An aspartate on a loop of the target, a nuclear transport factor 2 family protein from Cytophagales, sits among hydrogen bonds from the heavy chain of our starting antibody Fv. Every structure and binding effect here is predicted by computation, and none is measured in a laboratory.

The target: MENKSKRDEIIEVVNKLFIYTDTRQWSRLQDEVFTPIVQFDRGQEGTVDLSGADIARLWNEGFRDLGAIHHQAGNYLVSFGHESIEADVFCYAVAYHFTKSDPVEKLREFVGQYNLHVVLTDQGWRIDSFKYTLTYRSPDATTL

The starting antibody: VH: EVQLQESGPSLVKPSQTLSLTCSVTGDSLTRNLWSWIRKFPGNKLEYMGYIDDDGDTYYHPSLKSRISITRDTSKNQHYLQLSSVTTEDTATYYCANFGLTYWGEGTLVTVSA VL: DIVLTQSPATLSVTPGDSVSLSCRASQSVRFYLHWYQQKSHESPRLLIKYAAVLESGIPSRFSGSGSGTDFTLSINSVETEDFGMYFCQQDYRGEVTFGGGTKLEIK

A model of the two together, with the target as the first chain:
């Protein structure tokens, strides 16, 4: 019973990651979703630690030329760790990026998965590390 | 603003049970995770354990057979019990929140015959 | 069982000096390293969380750095109110341990 309640809370935090990103609520990402420092696992490029303010700045700049952004996530697996105060989260996500400057409906679709780690704090669950792995992007470059 | 205050006896005899109360004041607590910490003579700090908002506990392994942390949410209090004490349990005892950002004033408990 | 080793054990300085206090972990704690000040007859006071994040209300002369196993607390231009004990604390993966402390005292 207790793990079920914790699982729901954790999934809610991951959902907030996507919703606040889509709606560009950068301060809420910092306050409700992330620990003060978050590790980004960039695969072969290695890991980097970023503050919530750094994340907000970088994502605001990176999404500046986009119109709408939409994430759909699902297929959650939550694996609890030490004393059920930390957990690993896996989910699939599809992201849609709509271009701002092109009246022809230019839509980019990103299909991939997230591996996240969450920790319990006095203010609830927070994401302290984050890895996105791209499986598929559409439209592809012409040579894909 | 969260405030914590420890209370209980300052002298305990060997083999008895040390019992302390932490009273928590300040609103905003929809969930309470509370910790106990002690500081030995010589400035060594030891984390003793916590109790979460579901009543589940974590205890330091060296204390696990002797420690009990409980709570009474209606009184906004949590409690430390440490059984079978020896003179080595003489310390200043603190309660704190889980994140260790708010600490009580501490209470010295001396274990002696 | 993660051991935190603080050095030096005692640091004697004159107000106005800048100082650095070291904390070394026996294994990586990533950024789960926090710094506390404790003055005589007071409870510990959080200064720095997550290695480098200044706690609200703490003067900007305090700063923290490091990750993994090696961490530093820096005090720029020590003030008379800064003398006391300084502890590091880690809570990586739910295990909580404290360093042995550094006493900052007036020269």
């Amino acid at each position: 019973m207790e793990n079920k309640s914790k699982r729901d809370e954790i999934i809610e935090v991951v959902n907030k990651l996507f919703i606040y990103t889509d709606t560009r609520q950068w301060s809420r990402l910092q306050d409700e979703v992330f620990t003060p420092i978050v590790q980004f696992d960039r695969g072969q490029e290695g890991t980097v630690d970023l503050s919530g303010a750094d994340i907000a700045r970088l994502w605001n700049e990176g999404f500046r030329d986009l119109g709408a952004i939409h994430h759909q996530a699902g297929n959650y697996l939550v694996s609890f760790g030490h004393e059920s105060i930390e957990a690993d989260v896996f989910c699939y996500a599809v992201a849609y990026h709509f271009t701002k400057s092109d009246p022809v409906e230019k839509l980019r679709e990103f299909v991939g998965q997230y591996n996240l780690h969450v920790v319990l704090t006095d203010q609830g669950w927070r994401i302290d590390s984050f890895k996105y792995t791209l499986t598929y992007r559409s439209p592809d470059a012409t040579t894909l | 603003e969260v405030q914590l205050q420890e209370s209980g006896p300052s002298l305990v005899k060997p083999s008895q049970t040390l019992s302390l109360t932490c009273s928590v004041t300040g609103d905003s607590l929809t969930r309470n995770l509370w910790s106990w910490i002690r500081k030995f003579p010589g400035n060594k700090l030891e984390y003793m354990g916590y109790i979460d908002d579901d009543g589940d506990t974590y205890y330091h392994p060296s204390l696990k057979s002797r420690i009990s942390i409980t709570r009474d949410t209606s009184k906004n209090q949590h409690y430390l019990q440490l059984s079978s004490v020896t003179t080595e349990d003489t310390a200043t005892y603190y309660c704190a929140n889980f994140g260790l950002t708010y600490w009580g004033e501490g209470t010295l408990v001396t274990v002696s015959a | 069982d993660i051991v935190l080793t603080q050095s030096p054990a005692t640091l004697s300085v004159t107000p106005g000096d800048s100082v650095s206090l070291s904390c070394r972990a026996s294994q990586s704690v990533r950024f789960y390293l926090h710094w506390y000040q404790q003055k005589s007859h007071e409870s510990p006071r959080l200064l720095i969380k997550y290695a480098a994040v200044l706690e609200s209300g703490i003067p900007s002369r305090f700063s923290g750095s490091g990750s993994g196993t090696d961490f530093t607390l820096s005090i720029n231009s020590v003030e008379t109110e800064d003398f006391g004990m300084y502890f590091c604390q880690q809570d990586y993966r739910g295990e909580v341990t404290f360093g042995g402390g550094t006493k900052l005292e007036i020269k």

Numbering is sequential along each chain. That aspartate is the target's Asp122, and the light chain reaches two other acidic target residues, Glu86 and Asp128. Each mutant is compared with the template, the best design so far.

What happens if we change light-chain tyrosine 50 to serine and arginine 93 to asparagine? The tyrosine rests on target Pro36, and the arginine forms a salt bridge with target Glu86. Predicted binding is much weaker. No reliable pose emerges, so losing either the ring or the charge could be responsible.

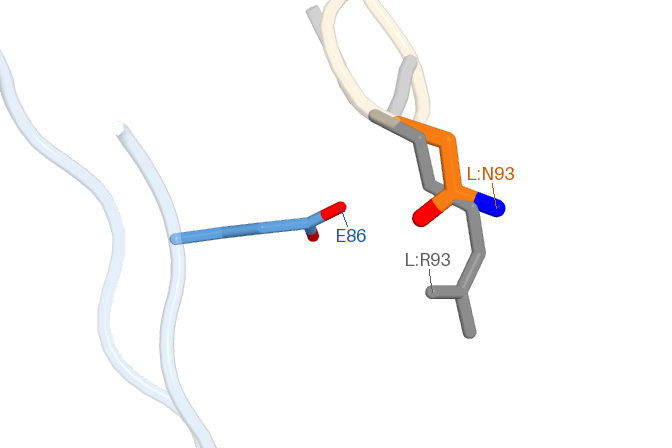
Light-chain arginine 93 to asparagine, overlaid on the template's pose near Glu86, with the old side chain gray, the new one orange and target residues blue. Here and below, any dashes link polar atoms that lie close in one sampled model; some don't hold up in repeat predictions, and the text doesn't count them.

What about light-chain arginine 30 to threonine with phenylalanine 31 to asparagine? The arginine pairs with target Asp128 and hydrogen-bonds to its backbone, while the phenylalanine lies against target Ile37 and Asp49. The result is a large predicted loss. The pose is uncertain, but shorter, neutral side chains probably replace neither the salt bridge nor the aromatic surface.

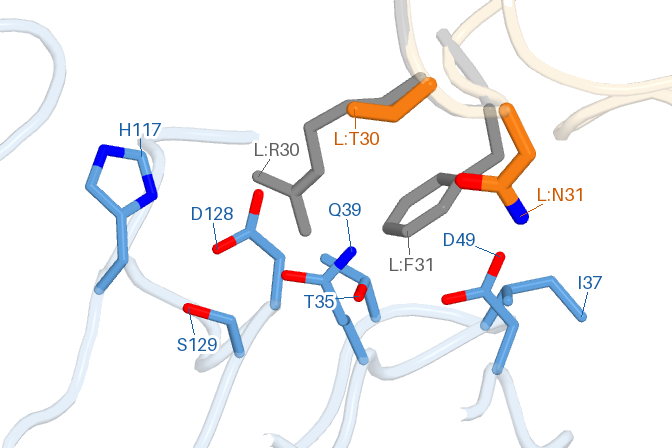
Light-chain arginine 30 to threonine and phenylalanine 31 to asparagine, overlaid on the template's pose near target Ile37, Asp49 and Asp128.

How does heavy-chain leucine 33 to serine fare alongside aspartate 56 to valine? The leucine touches target Leu120, and the aspartate has no lasting contact. This mutant scores below the template and cannot be placed with confidence. Serine may give up hydrophobic packing, though the valine could also contribute.

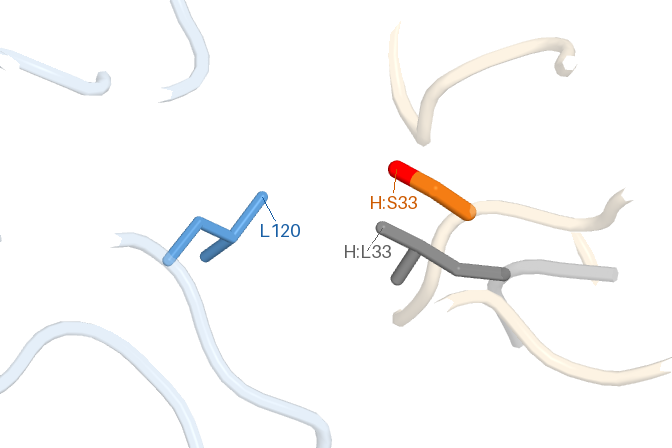
Heavy-chain leucine 33 to serine, beside target Leu120.

Suppose we change light-chain arginine 93 to tyrosine and glutamate 95 to glutamine: what follows? The arginine pairs with target Glu86, while the glutamate only grazes target His82. Predicted affinity is lower, and the pose is unreliable. Tyrosine has bulk but no positive charge, which may explain the drop.

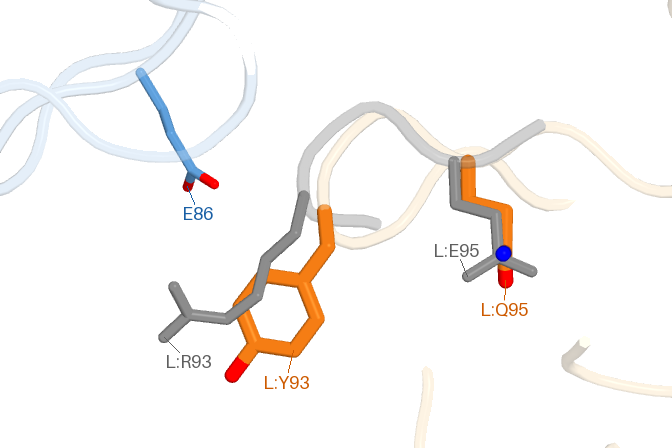
Light-chain arginine 93 to tyrosine and glutamate 95 to glutamine, with target Glu86.

What does light-chain arginine 30 to glutamate do, at the position that holds target Asp128? It is predicted to be highly damaging. There is no trustworthy pose, but the change stands alone, and it probably turns attraction into repulsion.

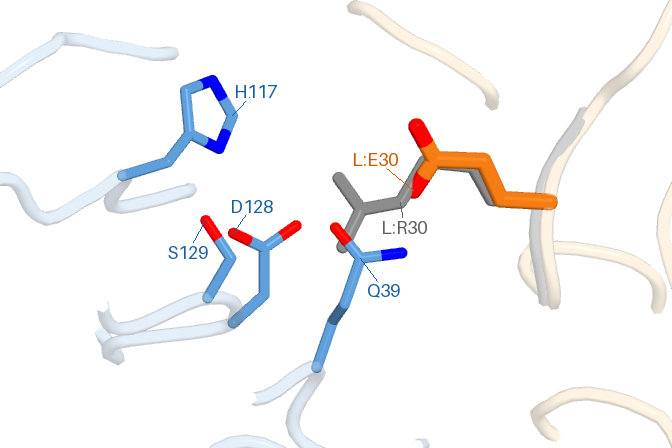
Light-chain arginine 30 to glutamate, overlaid on the template's pose near target Gln39, His117, Asp128 and Ser129.

And light-chain arginine 93 to lysine, at the salt bridge with target Glu86? Predicted binding is weaker, again with an unsettled pose. Lysine keeps the charge, so arginine's reach and its broad, hydrogen-bonding guanidinium group seem to matter too.

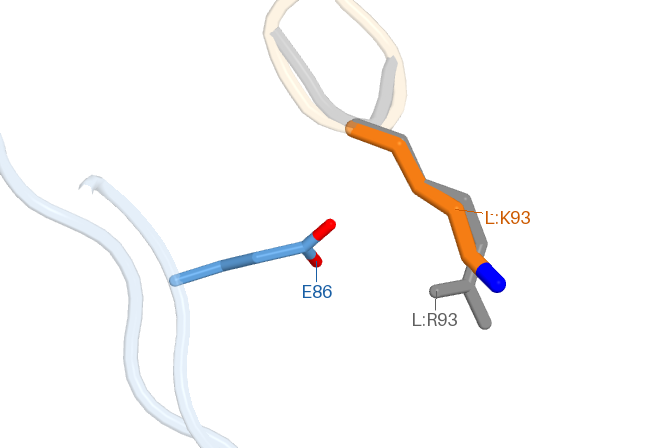
Light-chain arginine 93 to lysine, beside target Glu86.

What if heavy-chain phenylalanine 98 to valine accompanies light-chain phenylalanine 31 to asparagine? The first ring covers target Ile85, with its backbone bonded to target Asp122, and the second meets target Ile37 and Asp49. The pair is predicted to be damaging. Lost aromatic packing is plausible, though we have no dependable pose and cannot separate the changes.

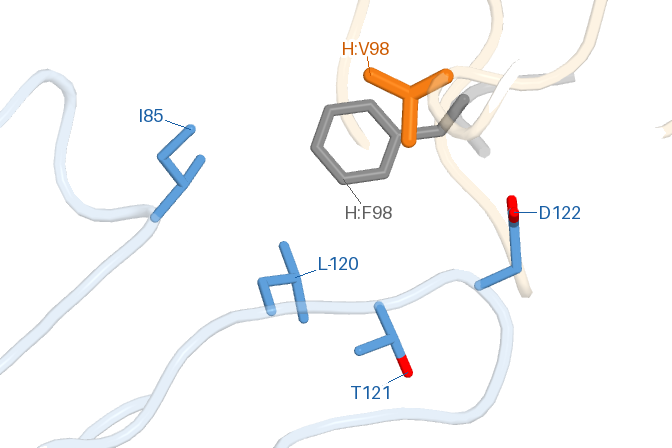
Heavy-chain phenylalanine 98 to valine, overlaid on the template's pose near target Ile85, Leu120 and Asp122.

Where does heavy-chain aspartate 52 to threonine take us? The aspartate forms a salt bridge with target Lys6. Predicted binding is much stronger, and this mutant becomes the template. The threonine makes no persistent contact, but heavy-chain Arg31 gains a salt bridge to target Glu9 and a backbone-to-backbone hydrogen bond with target Asp122, while heavy-chain Thr30 meets target Gln123. The benefit appears indirect, perhaps from letting that neighboring loop settle closer.

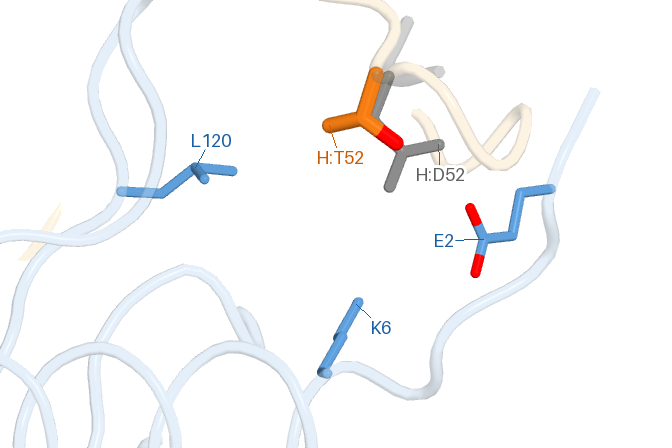
Heavy-chain aspartate 52 to threonine, with target Glu2, Lys6 and Leu120.

Now, what of heavy-chain arginine 31 to lysine with asparagine 97 to serine? The arginine engages target Glu9, Asp122 and Gly124, and the asparagine hydrogen-bonds to Asp122. Predicted affinity is lower. Serine keeps that bond, whereas lysine holds no steady contact, and a salt bridge from heavy-chain Asp56 to target Lys6 disappears. Despite new bonds to Asp122 elsewhere, losing the arginine is the likelier cause.

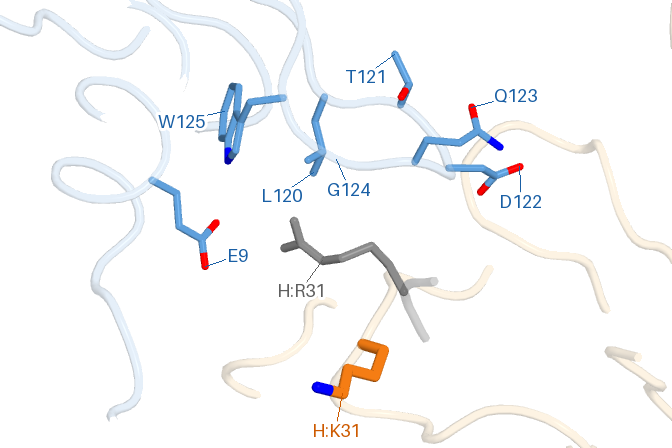
Heavy-chain arginine 31 to lysine, with target Glu9, Asp122, Gln123 and Gly124.

How do heavy-chain asparagine 97 to histidine and glycine 99 to arginine compare? Both original residues hydrogen-bond to target Asp122, the glycine through its backbone. The pair is predicted to be tolerated, scoring about level, and the template stays. Histidine touches Asp122 without the bond, while arginine keeps the backbone bond and adds one to the backbone of target Leu120. Heavy-chain Arg31 lets go of target Glu9 and Asp122, so gains and losses may cancel.

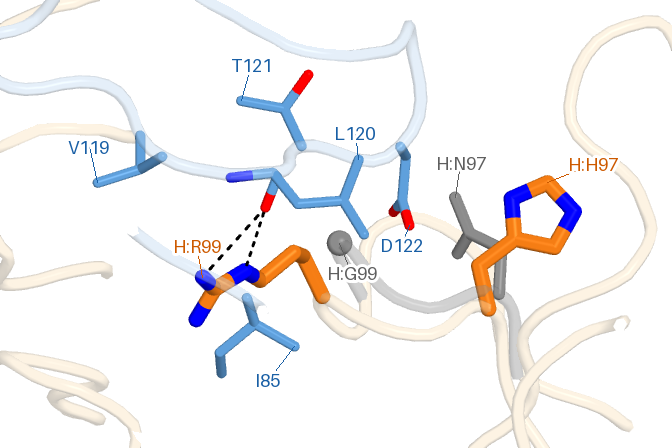
Heavy-chain asparagine 97 to histidine and glycine 99 to arginine, with target Leu120, Thr121 and Asp122.

What comes of heavy-chain leucine 29 to valine with threonine 30 to lysine? The leucine has no regular target contact, and the threonine touches target Gln123. We get a predicted gain, and both changes enter the template. Lysine still touches Gln123, valine stays clear, and heavy-chain Arg31 loses its backbone-to-backbone bond with target Asp122. These contacts do not explain the gain, though added positive charge may suit this acidic surface.

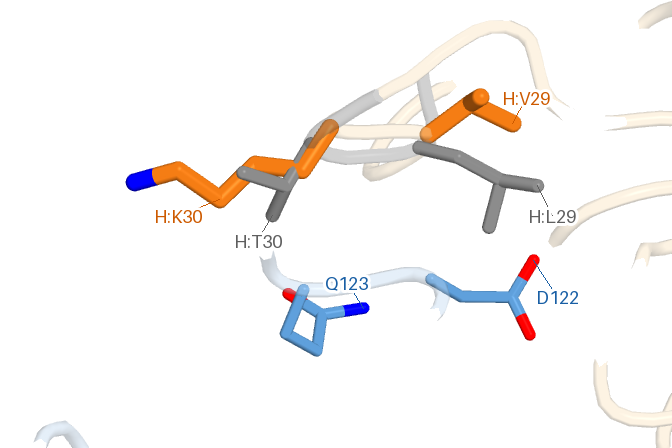
Heavy-chain leucine 29 to valine and threonine 30 to lysine, with target Asp122 and Gln123.

What do light-chain alanine 52 to lysine and glutamate 95 to arginine bring? Neither original residue holds a steady contact in this template. The mutant scores above it and takes its place. Lysine lies against target Ile37, while arginine hydrogen-bonds to target His82 and pairs with target Glu83, which heavy-chain Tyr58 no longer touches. Turning an acid into a base beside Glu83 probably helps, but the lysine may share the credit.

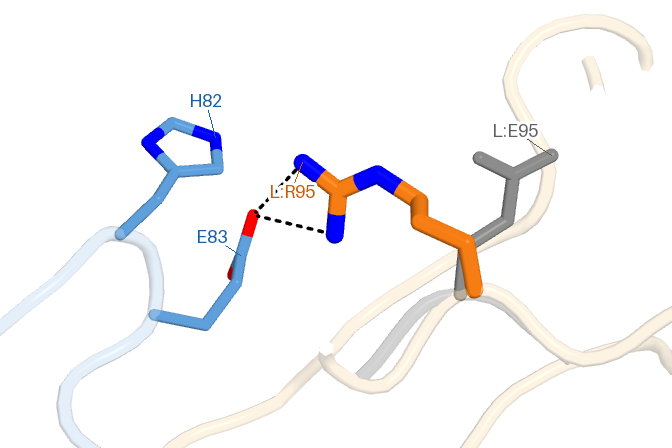
Light-chain glutamate 95 to arginine, with target His82 and Glu83.

Where does light-chain phenylalanine 31 to histidine leave us? The phenylalanine now spans target Ile37, Val38 and Asp49. Predicted binding is weaker. Histidine still touches Ile37 and hydrogen-bonds to its backbone, but loses Val38 and Asp49. Broad nonpolar coverage seems worth more here than the added bond, which also fits the mutants carrying asparagine.

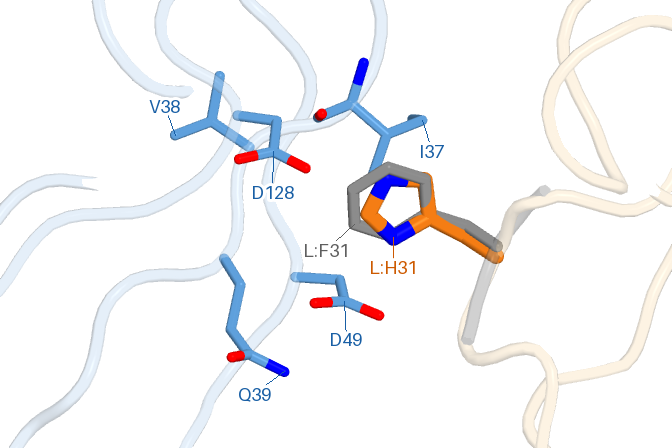
Light-chain phenylalanine 31 to histidine, with target Ile37, Val38 and Asp49.

What happens with heavy-chain phenylalanine 98 to leucine and glycine 99 to proline? Both original backbones bond to target Asp122, and the ring covers target Ile85. The outcome is a predicted loss. Leucine makes no lasting contact, and proline, which has no backbone NH to donate, merely touches Asp122. Heavy-chain Arg31 also comes near the like charge of target Lys6. Either change could be disturbing the fit around Asp122.

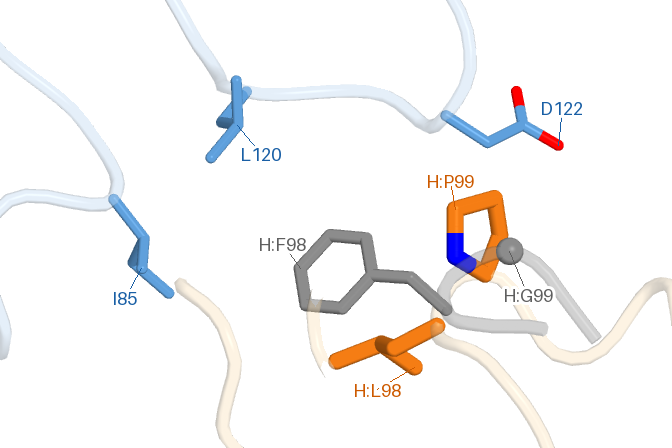
Heavy-chain phenylalanine 98 to leucine and glycine 99 to proline, with target Ile85, Leu120 and Asp122.

How about heavy-chain leucine 33 to isoleucine with light-chain arginine 93 to glycine? The leucine contacts target Leu120 and Asp122, and the arginine pairs with target Glu86. Predicted affinity is far lower. Isoleucine keeps only Leu120, and glycine just brushes target His82 and Glu86. Heavy-chain Arg31 and Tyr50 also lose target Glu9 and Ile85, respectively. Given the earlier mutants, the missing arginine is the main suspect.

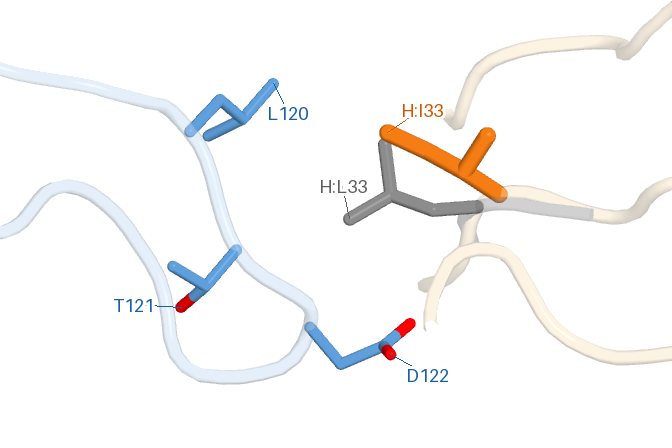
Heavy-chain leucine 33 to isoleucine, with target Leu120, Thr121 and Asp122.

What is the effect of heavy-chain aspartate 53 to asparagine, where the aspartate has no stable target contact? Predicted binding is about the same, and we keep the template. Asparagine only skims target Leu120, so charge at this peripheral position seems to count for little.

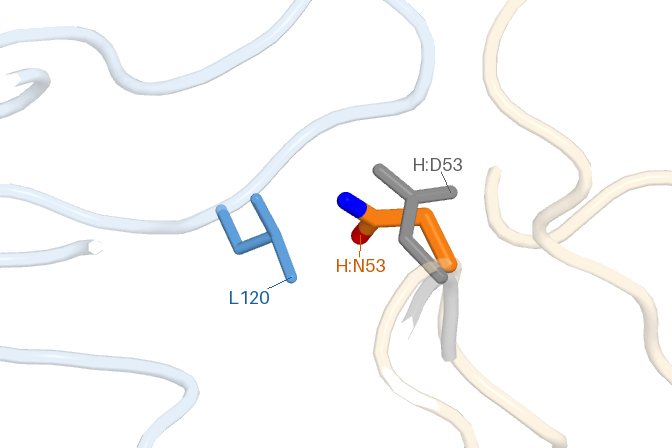
Heavy-chain aspartate 53 to asparagine, beside target Leu120.

And what does light-chain arginine 93 to glycine do by itself, at the contact with target Glu86? The mutant scores far below the template. Glycine hardly reaches Glu86, and the salt bridge is gone. This change alone produces a large predicted loss, so we need not blame the isoleucine in the earlier pair.

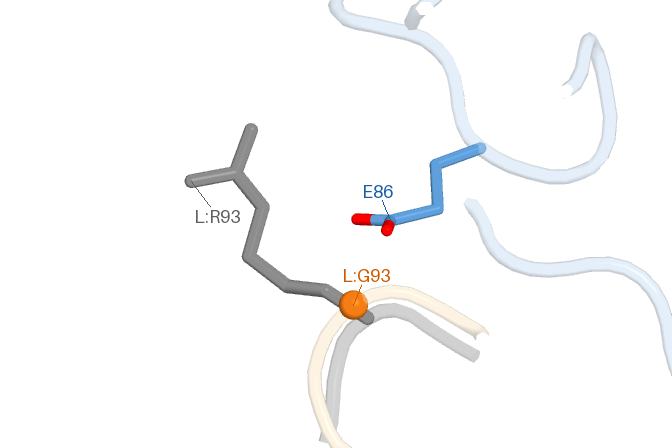
Light-chain arginine 93 to glycine, beside target Glu86.

The best design carries heavy-chain leucine 29 to valine, threonine 30 to lysine and aspartate 52 to threonine, with light-chain alanine 52 to lysine and glutamate 95 to arginine. Its predicted binding is much stronger than the starting antibody's, and its interface is modelled with confidence.

Its sequence: VH: EVQLQESGPSLVKPSQTLSLTCSVTGDSVKRNLWSWIRKFPGNKLEYMGYITDDGDTYYHPSLKSRISITRDTSKNQHYLQLSSVTTEDTATYYCANFGLTYWGEGTLVTVSA VL: DIVLTQSPATLSVTPGDSVSLSCRASQSVRFYLHWYQQKSHESPRLLIKYAKVLESGIPSRFSGSGSGTDFTLSINSVETEDFGMYFCQQDYRGRVTFGGGTKLEIK

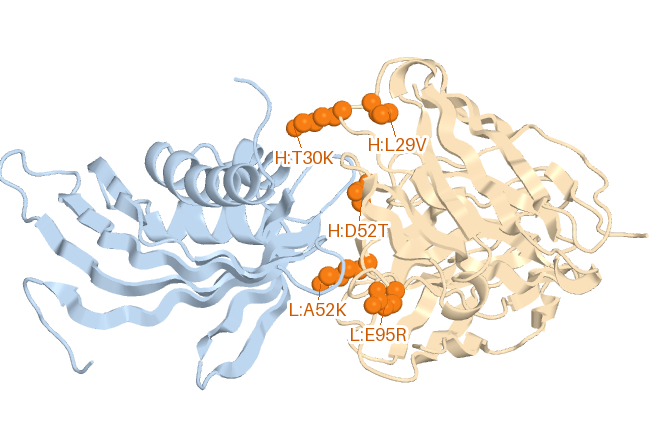
The final complex, with the target pale blue, the antibody pale orange and the side chains that differ from the start as orange spheres.

So what does this target want? The predictions favor arginines facing its acids: light-chain Arg30 at target Asp128 and Arg93 at target Glu86 most clearly, and probably light-chain Arg95 at target Glu83 and heavy-chain Arg31 at target Glu9. They favor nonpolar cover, from light-chain Phe31 over target Ile37 and Val38 and, less certainly, from light-chain Tyr50 over target Pro36, heavy-chain Phe98 over target Ile85 and heavy-chain Leu33 against target Leu120. Target Asp122 appears to want hydrogen bonds from heavy-chain residues 97 to 99, especially their backbone. At heavy-chain position 52, neutral threonine is favored over aspartate, while heavy-chain Asp54 and Asp56 pair with target Lys6 in the best design.

The predictions argue against an acid facing target Asp128, against smaller or more polar replacements for the contacting phenylalanines, and probably against proline at heavy-chain position 99. At light-chain position 93 they favor arginine over every alternative tried, even lysine.